User: A glutamine sits on a helix of my target, with a methionine beside it and isoleucines nearby. The target is a regulatory domain protein from Caldicellulosiruptor, possibly just one domain of it, and the binder is a nanobody.

Target: MKKIELLKQDMDKVIKEIFMIAIDILGGPKKLVEYKRLTWLASLMEAIFVIYLHNEENKSADEIAEFLGISSQTAKTILQSKPEYAQMKLENSESSEKTHIAGGIAKIAYKKWKEENEKGSMAV

Starting nanobody: QVQLQESGGGLVQAGGSLRLSCAASGSTFSILQMGWYRQAPGKEREFVAGIILTTYTHYADSVKGRFTISRDNDTVYLQMNSLKPEDTAVYYCAANRGLRRFTSGGWDYWGQGTQVTVSS

The predicted pose of the binder on its target:
């Protein structure tokens, strides 16, 4: 009955939760300042949205692009990103690949969130 | 505070197999990465295999296709097949709370190591 309303009410909350997991994965606020990773935060939020909509709501790259007001190529780049690549490039300061790197980090954060929610889904 | 304990090392003939285990204990929540390193006598410690969460695996070129890393909660495993004498080393387990390049070596926690000896 209220399943659709609960999911809709929870979207912003869920995106924030995944974002905070990503911040912890990056080493927390102090590490972000020390490594000058703050330039990635907007891209990270965008990537988390793309990953969530694809995996939880089964949206295509084109549907995600329309929903978020971003290019289809940006959505495709995020969906094709590799966590291994993001890990390899994480300590570099180059900005030319930030969408790919953000996508990889977002995938790790989403996976961790999914695992934590599956453990907590039996709570009542 | 995390303690890492390796097990499963030993002597094996070339072409054989071994399975290493590493159990983490203590404050183990939020361990993001676990991995295996090795150090042969007179050589520098080198990366062997690593895993992020339970899913994203990485291998050194020298072990690809022969070794498989896996993880179940706070225990990481290394299945070593088709062993060669050059695989002889002390194998160390490592763990990290944040995302870190496997080659950086600056991980939070290290085990004491387990000896693997491959005879010809």
């Amino acid at each position: 009955m209220k399943k659709i309303e609960l999911l809709k009410q929870d979207m912003d909350k869920v995106i924030k939760e995944i974002f905070m997991i990503a911040i912890d994965i990056l080493g927390g606020p102090k590490k972000l300042v020390e490594y000058k990773r703050l330039t990635w935060l907007a891209s990270l939020m965008e990537a988390i949205f793309v990953i969530y909509l694809h995996n939880e709501e089964n949206k295509s790259a084109d549907e995600i692009a329309e929903f978020l007001g971003i290019s289809s190529q940006t959505a495709k780049t995020i969906l094709q990103s590799k966590p291994e690549y993001a890990q390899m490039k994480l300590e570099n300061s180059e900005s030319s690949e930030k969408t790919h790197i953000a996508g990889g980090i977002a995938k790790i954060a989403y996976k961790k969130w999914k695992e934590e929610n599956e453990k907590g889904s039996m709570a009542v | 505070q995390v303690q890492l304990q390796e097990s499963g090392g030993g002597l094996v003939q070339a072409g054989g197999s071994l399975r290493l285990s590493c159990a983490a204990s203590g404050s183990t929540f939020s361990i993001l990465q676990m991995g295996w390193y090795r150090q042969a006598p007179g050589k520098e410690r080198e990366f062997v295999a690593g895993i992020i969460l339970t899913t994203y695996t990485h291998y050194a070129d020298s072990v690809k296709g022969r070794f498989t890393i896996s993880r179940d909660n706070d225990t990481v495993y290394l299945q070593m097949n088709s062993l060669k004498p050059e695989d002889t080393a002390v194998y160390y387990c490592a763990a990290n709370r944040g995302l870190r390049r496997f080659t950086s070596g600056g991980w939070d926690y290290w085990g004491q190591g387990t000896q693997v000896t491959v005879s010809s």

How should I read the results?

Expert: Structures and binding effects alike are computed, not measured, so they may be mistaken. Numbering runs straight along each chain, with no antibody scheme. Every change is in the nanobody, and each mutant is built on and compared with the current lead, initially your starting sequence.

User: Gln33 in CDR1 hydrogen-bonds to that target glutamine, Gln87. What about Gln33 to Arg?

Expert: Predicted binding is sharply reduced, and the model finds no reliable placement for the nanobody. A long, charged side chain may not fit here.

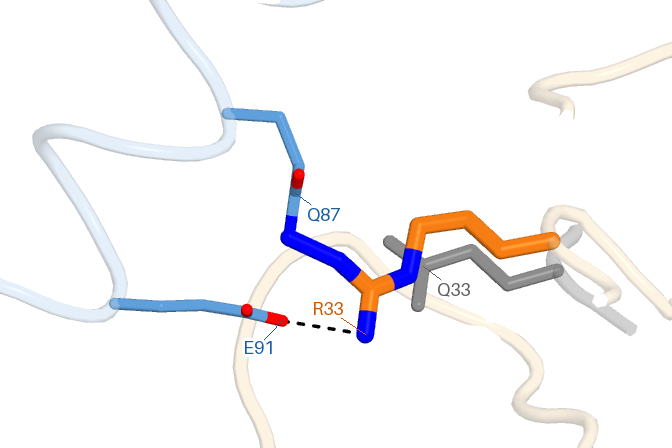
Gln33 to Arg near target Gln87 and Glu91, with the old side chain gray, the new one orange and target residues blue. Dashes in these pictures mark polar contacts in a single prediction; a bond that most other predictions lack is treated as absent in the text.

User: Leu99 in CDR3 lies against target Ile25, Gln87, Leu90 and Ile108, with a backbone-to-backbone hydrogen bond to Ile25. And Leu99 to Phe?

Expert: It comes out far behind in the prediction, with no trustworthy complex. Both residues are hydrophobic, so shape is the likely issue: a rigid ring may not fit where a branched leucine does.

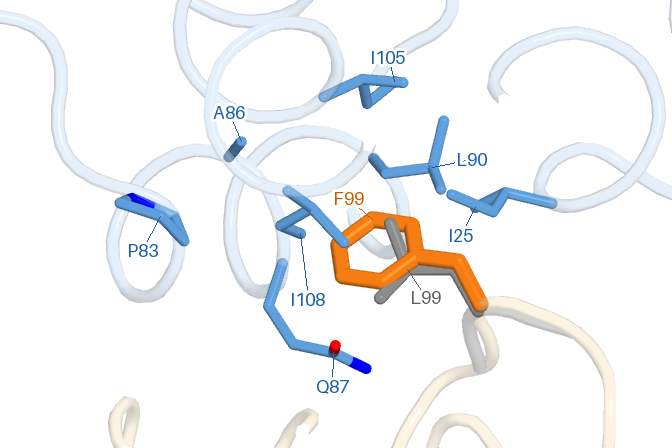
Leu99 to Phe among target Ile25, Gln87, Leu90 and Ile108.

User: Thr54 in CDR2 only grazes target Glu115. Does Thr54 to Gln matter?

Expert: Predicted binding is essentially unchanged. Glutamine also just brushes Glu115, so the swap seems to add little.

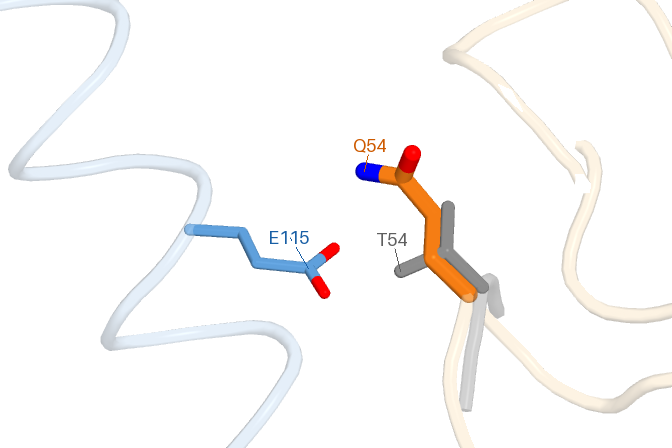
Thr54 to Gln beside target Glu115.

User: Take Leu53 to Val, Tyr56 to Phe, His58 to Ser and Leu99 to Tyr together. On the target, Leu53 meets Ile108, Lys111 and Lys112, Tyr56 meets Pro83 and Ile108, and Leu99 sits among Ile25, Leu90 and Ile108. His58 has no stable partner.

Expert: This mutant is much less likely to bind, by the model, and has no dependable placement. Another ring at 99 is a plausible culprit, but the four effects cannot be separated.

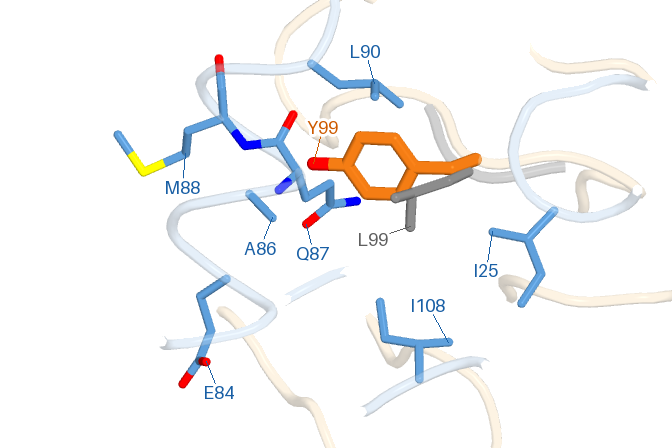
Leu99 to Tyr, overlaid near target Ile25, Gln87, Leu90 and Ile108.

User: Arg101 in CDR3 touches target Met88 and forms a salt bridge with Glu91. What does Arg101 to Pro do?

Expert: It comes out ahead in the prediction and becomes the current lead. Proline rests against Glu91 with no salt bridge. Its ring restricts the backbone, which may hold the loop in a useful shape, while an exposed salt bridge is often worth little.

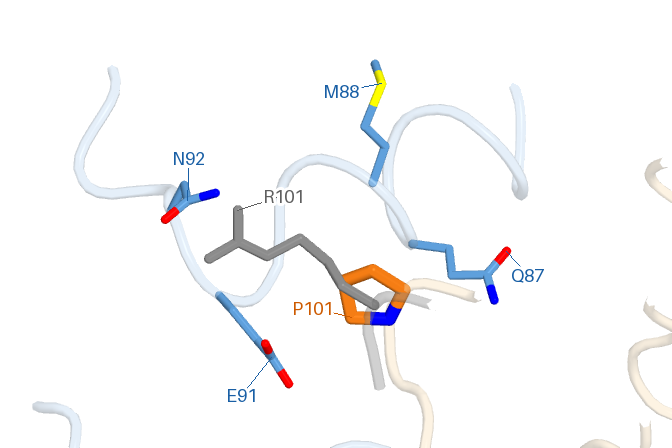
Arg101 to Pro near target Met88 and Glu91.

User: Next door, Phe102 leans on target Gln87. How about Phe102 to Ile?

Expert: Predicted binding is reduced. Isoleucine still reaches Gln87, but a flat ring probably covers the glutamine better than a branched chain does.

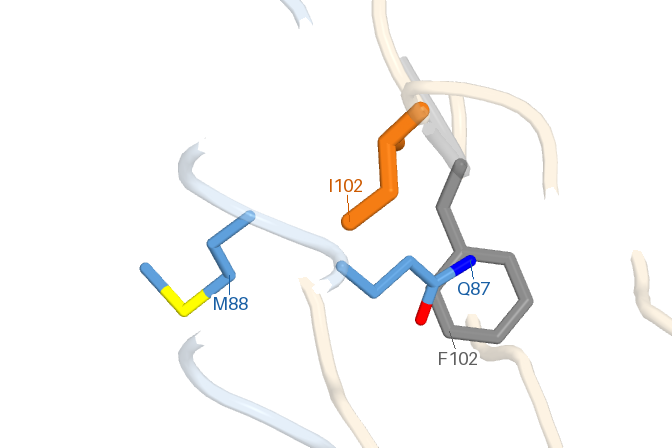
Phe102 to Ile, overlaid near target Gln87 and Met88.

User: Arg100 has a salt bridge with target Glu91 and a backbone hydrogen bond to Gln87. If I change Arg100 to His?

Expert: The mutant falls behind in the prediction. The backbone bond survives, but the salt bridge goes, as does the bond from the nanobody's Gln33 to Gln87. Shorter and mostly neutral, histidine may be a poor substitute for a long, positive side chain.

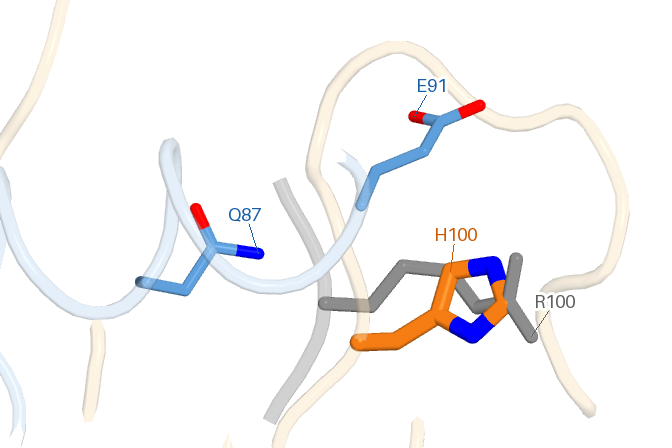
Arg100 to His near target Gln87 and Glu91.

User: Leu32 in CDR1 contacts target Ile25, and Pro101 contacts Glu91. What about Leu32 to Ile with Pro101 to Ala?

Expert: By the model, the pair is less likely to bind. Both new residues keep those partners. The nanobody's Phe29 gains contact with target Lys112 and Glu116, while its Tyr56 loses Ile108. Giving up proline's stiffness could explain the result, though either change may be responsible.

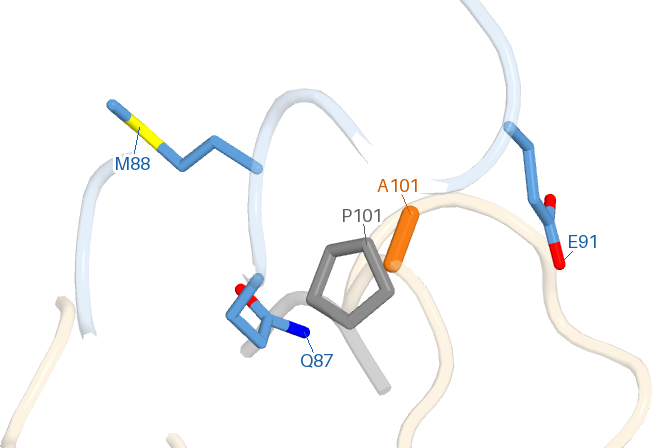
Pro101 to Ala near target Gln87, Met88 and Glu91.

User: Ser104 in CDR3 makes no lasting contact. And Ser104 to Gln?

Expert: The prediction is about level, so serine stays. Glutamine skims target Glu91 while the nanobody's Pro101 loses its contact there, apparently with little net effect.

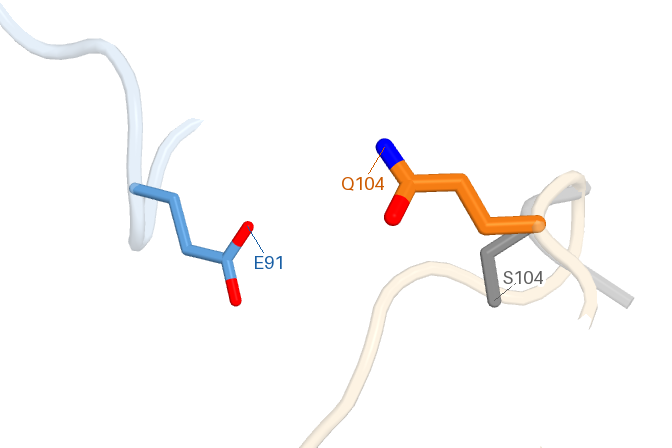
Ser104 to Gln beside target Glu91.

User: Consider Gln33 to Trp, Leu53 to Ile, Thr55 to Val and Leu99 to Asn. Their present target partners are Gln87 for Gln33, Lys111 and Lys112 for Leu53, Lys111 for Thr55, and Ile25, Gln87, Leu90 and Ile108 for Leu99.

Expert: Predicted binding is greatly reduced, and no convincing complex emerges. Polar asparagine may suit the oily patch around 99 badly, and tryptophan may crowd position 33, but neither is tested alone.

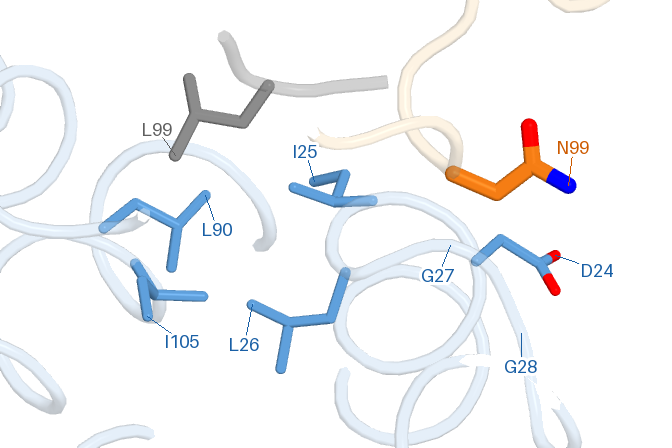
Leu99 to Asn, overlaid near target Ile25, Leu90 and Ile105.

User: Leu53 lies along target Lys111 and Lys112. What happens with just Leu53 to Asn?

Expert: That comes out behind in the prediction. Asparagine hydrogen-bonds to the backbone of target Ile108 but gives up the packing on both lysines. Lysine has a long hydrocarbon stem, which leucine probably covers better.

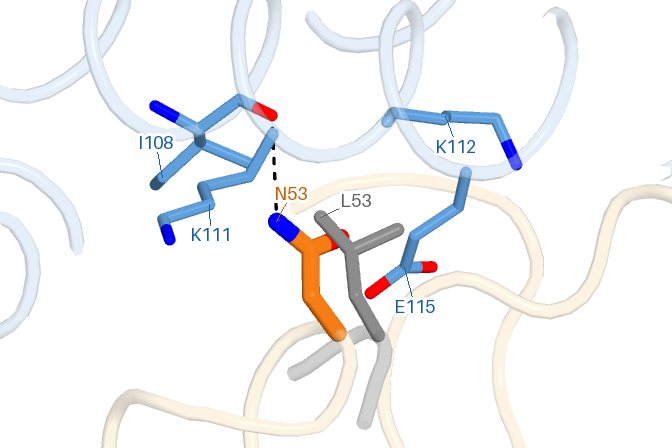
Leu53 to Asn near target Ile108, Lys111 and Lys112.

User: Gly98 in CDR3 hardly reaches target Ile25. How does Gly98 to Val fare?

Expert: Predicted binding is improved, making this the current lead. Valine settles against Gly27 in a target loop, although the nanobody's Leu99 loses its packing on Ile25. Valine may fill empty space and make CDR3 less floppy.

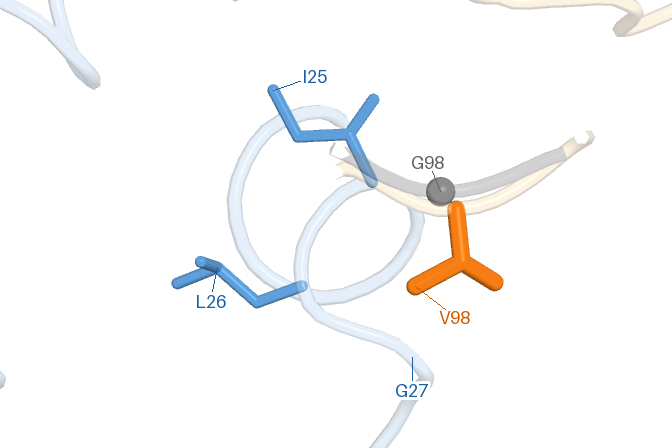
Gly98 to Val near target Ile25, Leu26 and Gly27.

User: Now Thr54 to Asp, Thr55 to Glu, Tyr56 to Trp and Arg100 to Lys. The threonines graze target Glu115 and Lys111 respectively, Tyr56 touches Pro83, Glu84 and Ile108, and Arg100 bonds to Gln87 and Glu91.

Expert: Together they are more likely to bind, by the model, and all four join the current lead. Asp54 and Glu55 both form salt bridges with target Lys111, though Asp54 sits near the like-charged Glu115. Trp56 keeps the tyrosine's partners and adds Lys107 and Lys111.

Lys100 loses the Glu91 salt bridge and only brushes Gln87, so that bridge appears dispensable. Elsewhere in the nanobody, Leu99 regains target Ile25, and Gln33 loses its bond to Gln87 while the Phe102 backbone gains one. Matched charges and a broader ring plausibly help, but no single change can take the credit.

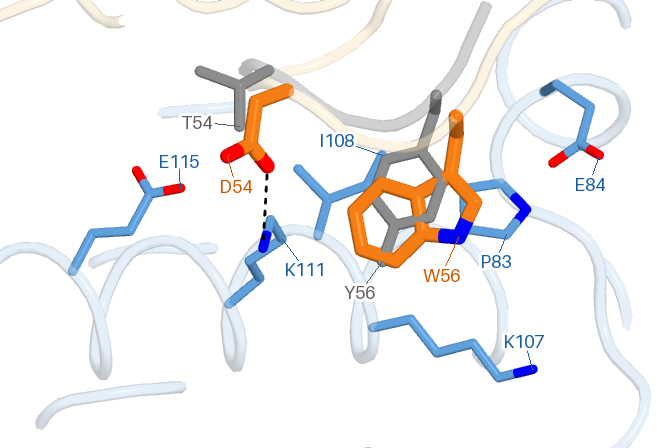
Tyr56 to Trp and Thr54 to Asp near target Pro83, Ile108, Lys111 and Glu115.

User: Gln33 now scarcely meets target Gln87, while Phe102 both lies on it and bonds to it. What about Gln33 to Ile with Phe102 to Tyr?

Expert: The pair comes out ahead in the prediction and is carried forward. Ile33 also makes only slight contact with Gln87, whereas Tyr102 spans Gln87 and Met88. The nanobody's His58 gains Met88 as Thr103 loses it, and the backbone bond to Gln87 returns to Lys100. Better coverage of the methionine may help, though the two changes are not separated.

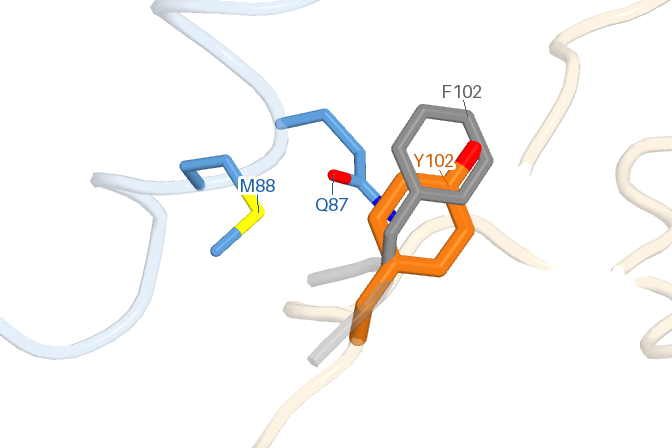
Phe102 to Tyr near target Gln87 and Met88.

User: Suppose I combine Ile52 to Leu, Leu53 to Tyr, Pro101 to Met and Ser104 to Lys. On the target, Ile52 touches Gln87 and Ile108, Leu53 touches Lys111, Pro101 touches Met88, Leu90 and Glu91, and Ser104 grazes Glu91.

Expert: Predicted binding is strongly reduced, and the nanobody shifts on the target. Leu52 keeps only Ile108, Tyr53 meets Lys111 and Lys112, Met101 moves to Trp40 and Ala86, and Lys104 lands on Leu90. The nanobody's Leu32 also loses Ile25. Removing proline may let CDR3 rearrange, but any of the four could contribute.

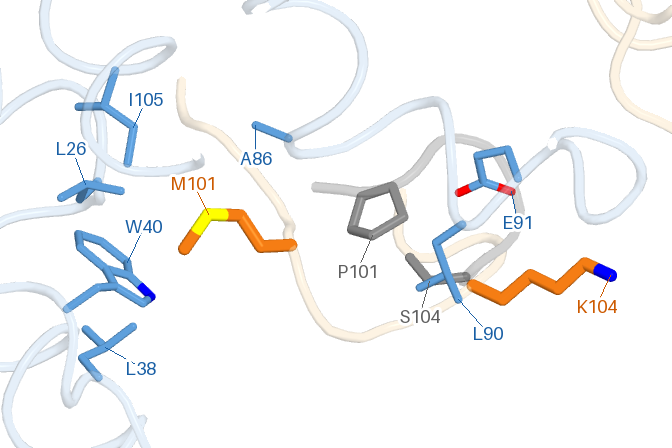
Pro101 to Met and Ser104 to Lys, overlaid near target Trp40, Ala86, Leu90 and Glu91.

User: Which design is best overall?

Expert: The current lead, with Ile33, Asp54, Glu55, Trp56, Val98, Lys100, Pro101 and Tyr102. It is far ahead of the start in the prediction, and the model is confident of its interface.

Final nanobody: QVQLQESGGGLVQAGGSLRLSCAASGSTFSILIMGWYRQAPGKEREFVAGIILDEWTHYADSVKGRFTISRDNDTVYLQMNSLKPEDTAVYYCAANRVLKPYTSGGWDYWGQGTQVTVSS

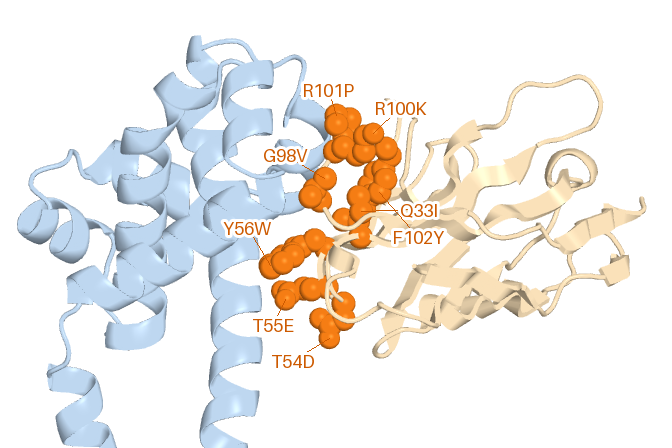
The whole final complex, with the target pale blue, the nanobody pale orange and side chains that differ from the start as orange spheres.

User: So what does this target want from a binder?

Expert: In CDR3, the predictions favor leucine at 99 for the hydrophobic patch of target Ile25, Leu90 and Ile108. Around it they favor valine at 98 against Gly27, a long positive residue at 100 with its backbone bonded to Gln87, proline at 101, and an aromatic ring at 102 over Gln87 and Met88.

In CDR2, they favor leucine at 53 along target Lys111 and, as a group, acidic residues at 54 and 55 facing that lysine with tryptophan at 56 across Pro83 and Ile108. The nanobody's Leu32 and Ile52 add packing on target Ile25 and Ile108 respectively.

The predictions argue against arginine at 33, asparagine at 53, histidine at 100 and isoleucine at 102. They also disfavor every mutant that replaces Leu99 or Pro101, though most of those carry other changes too.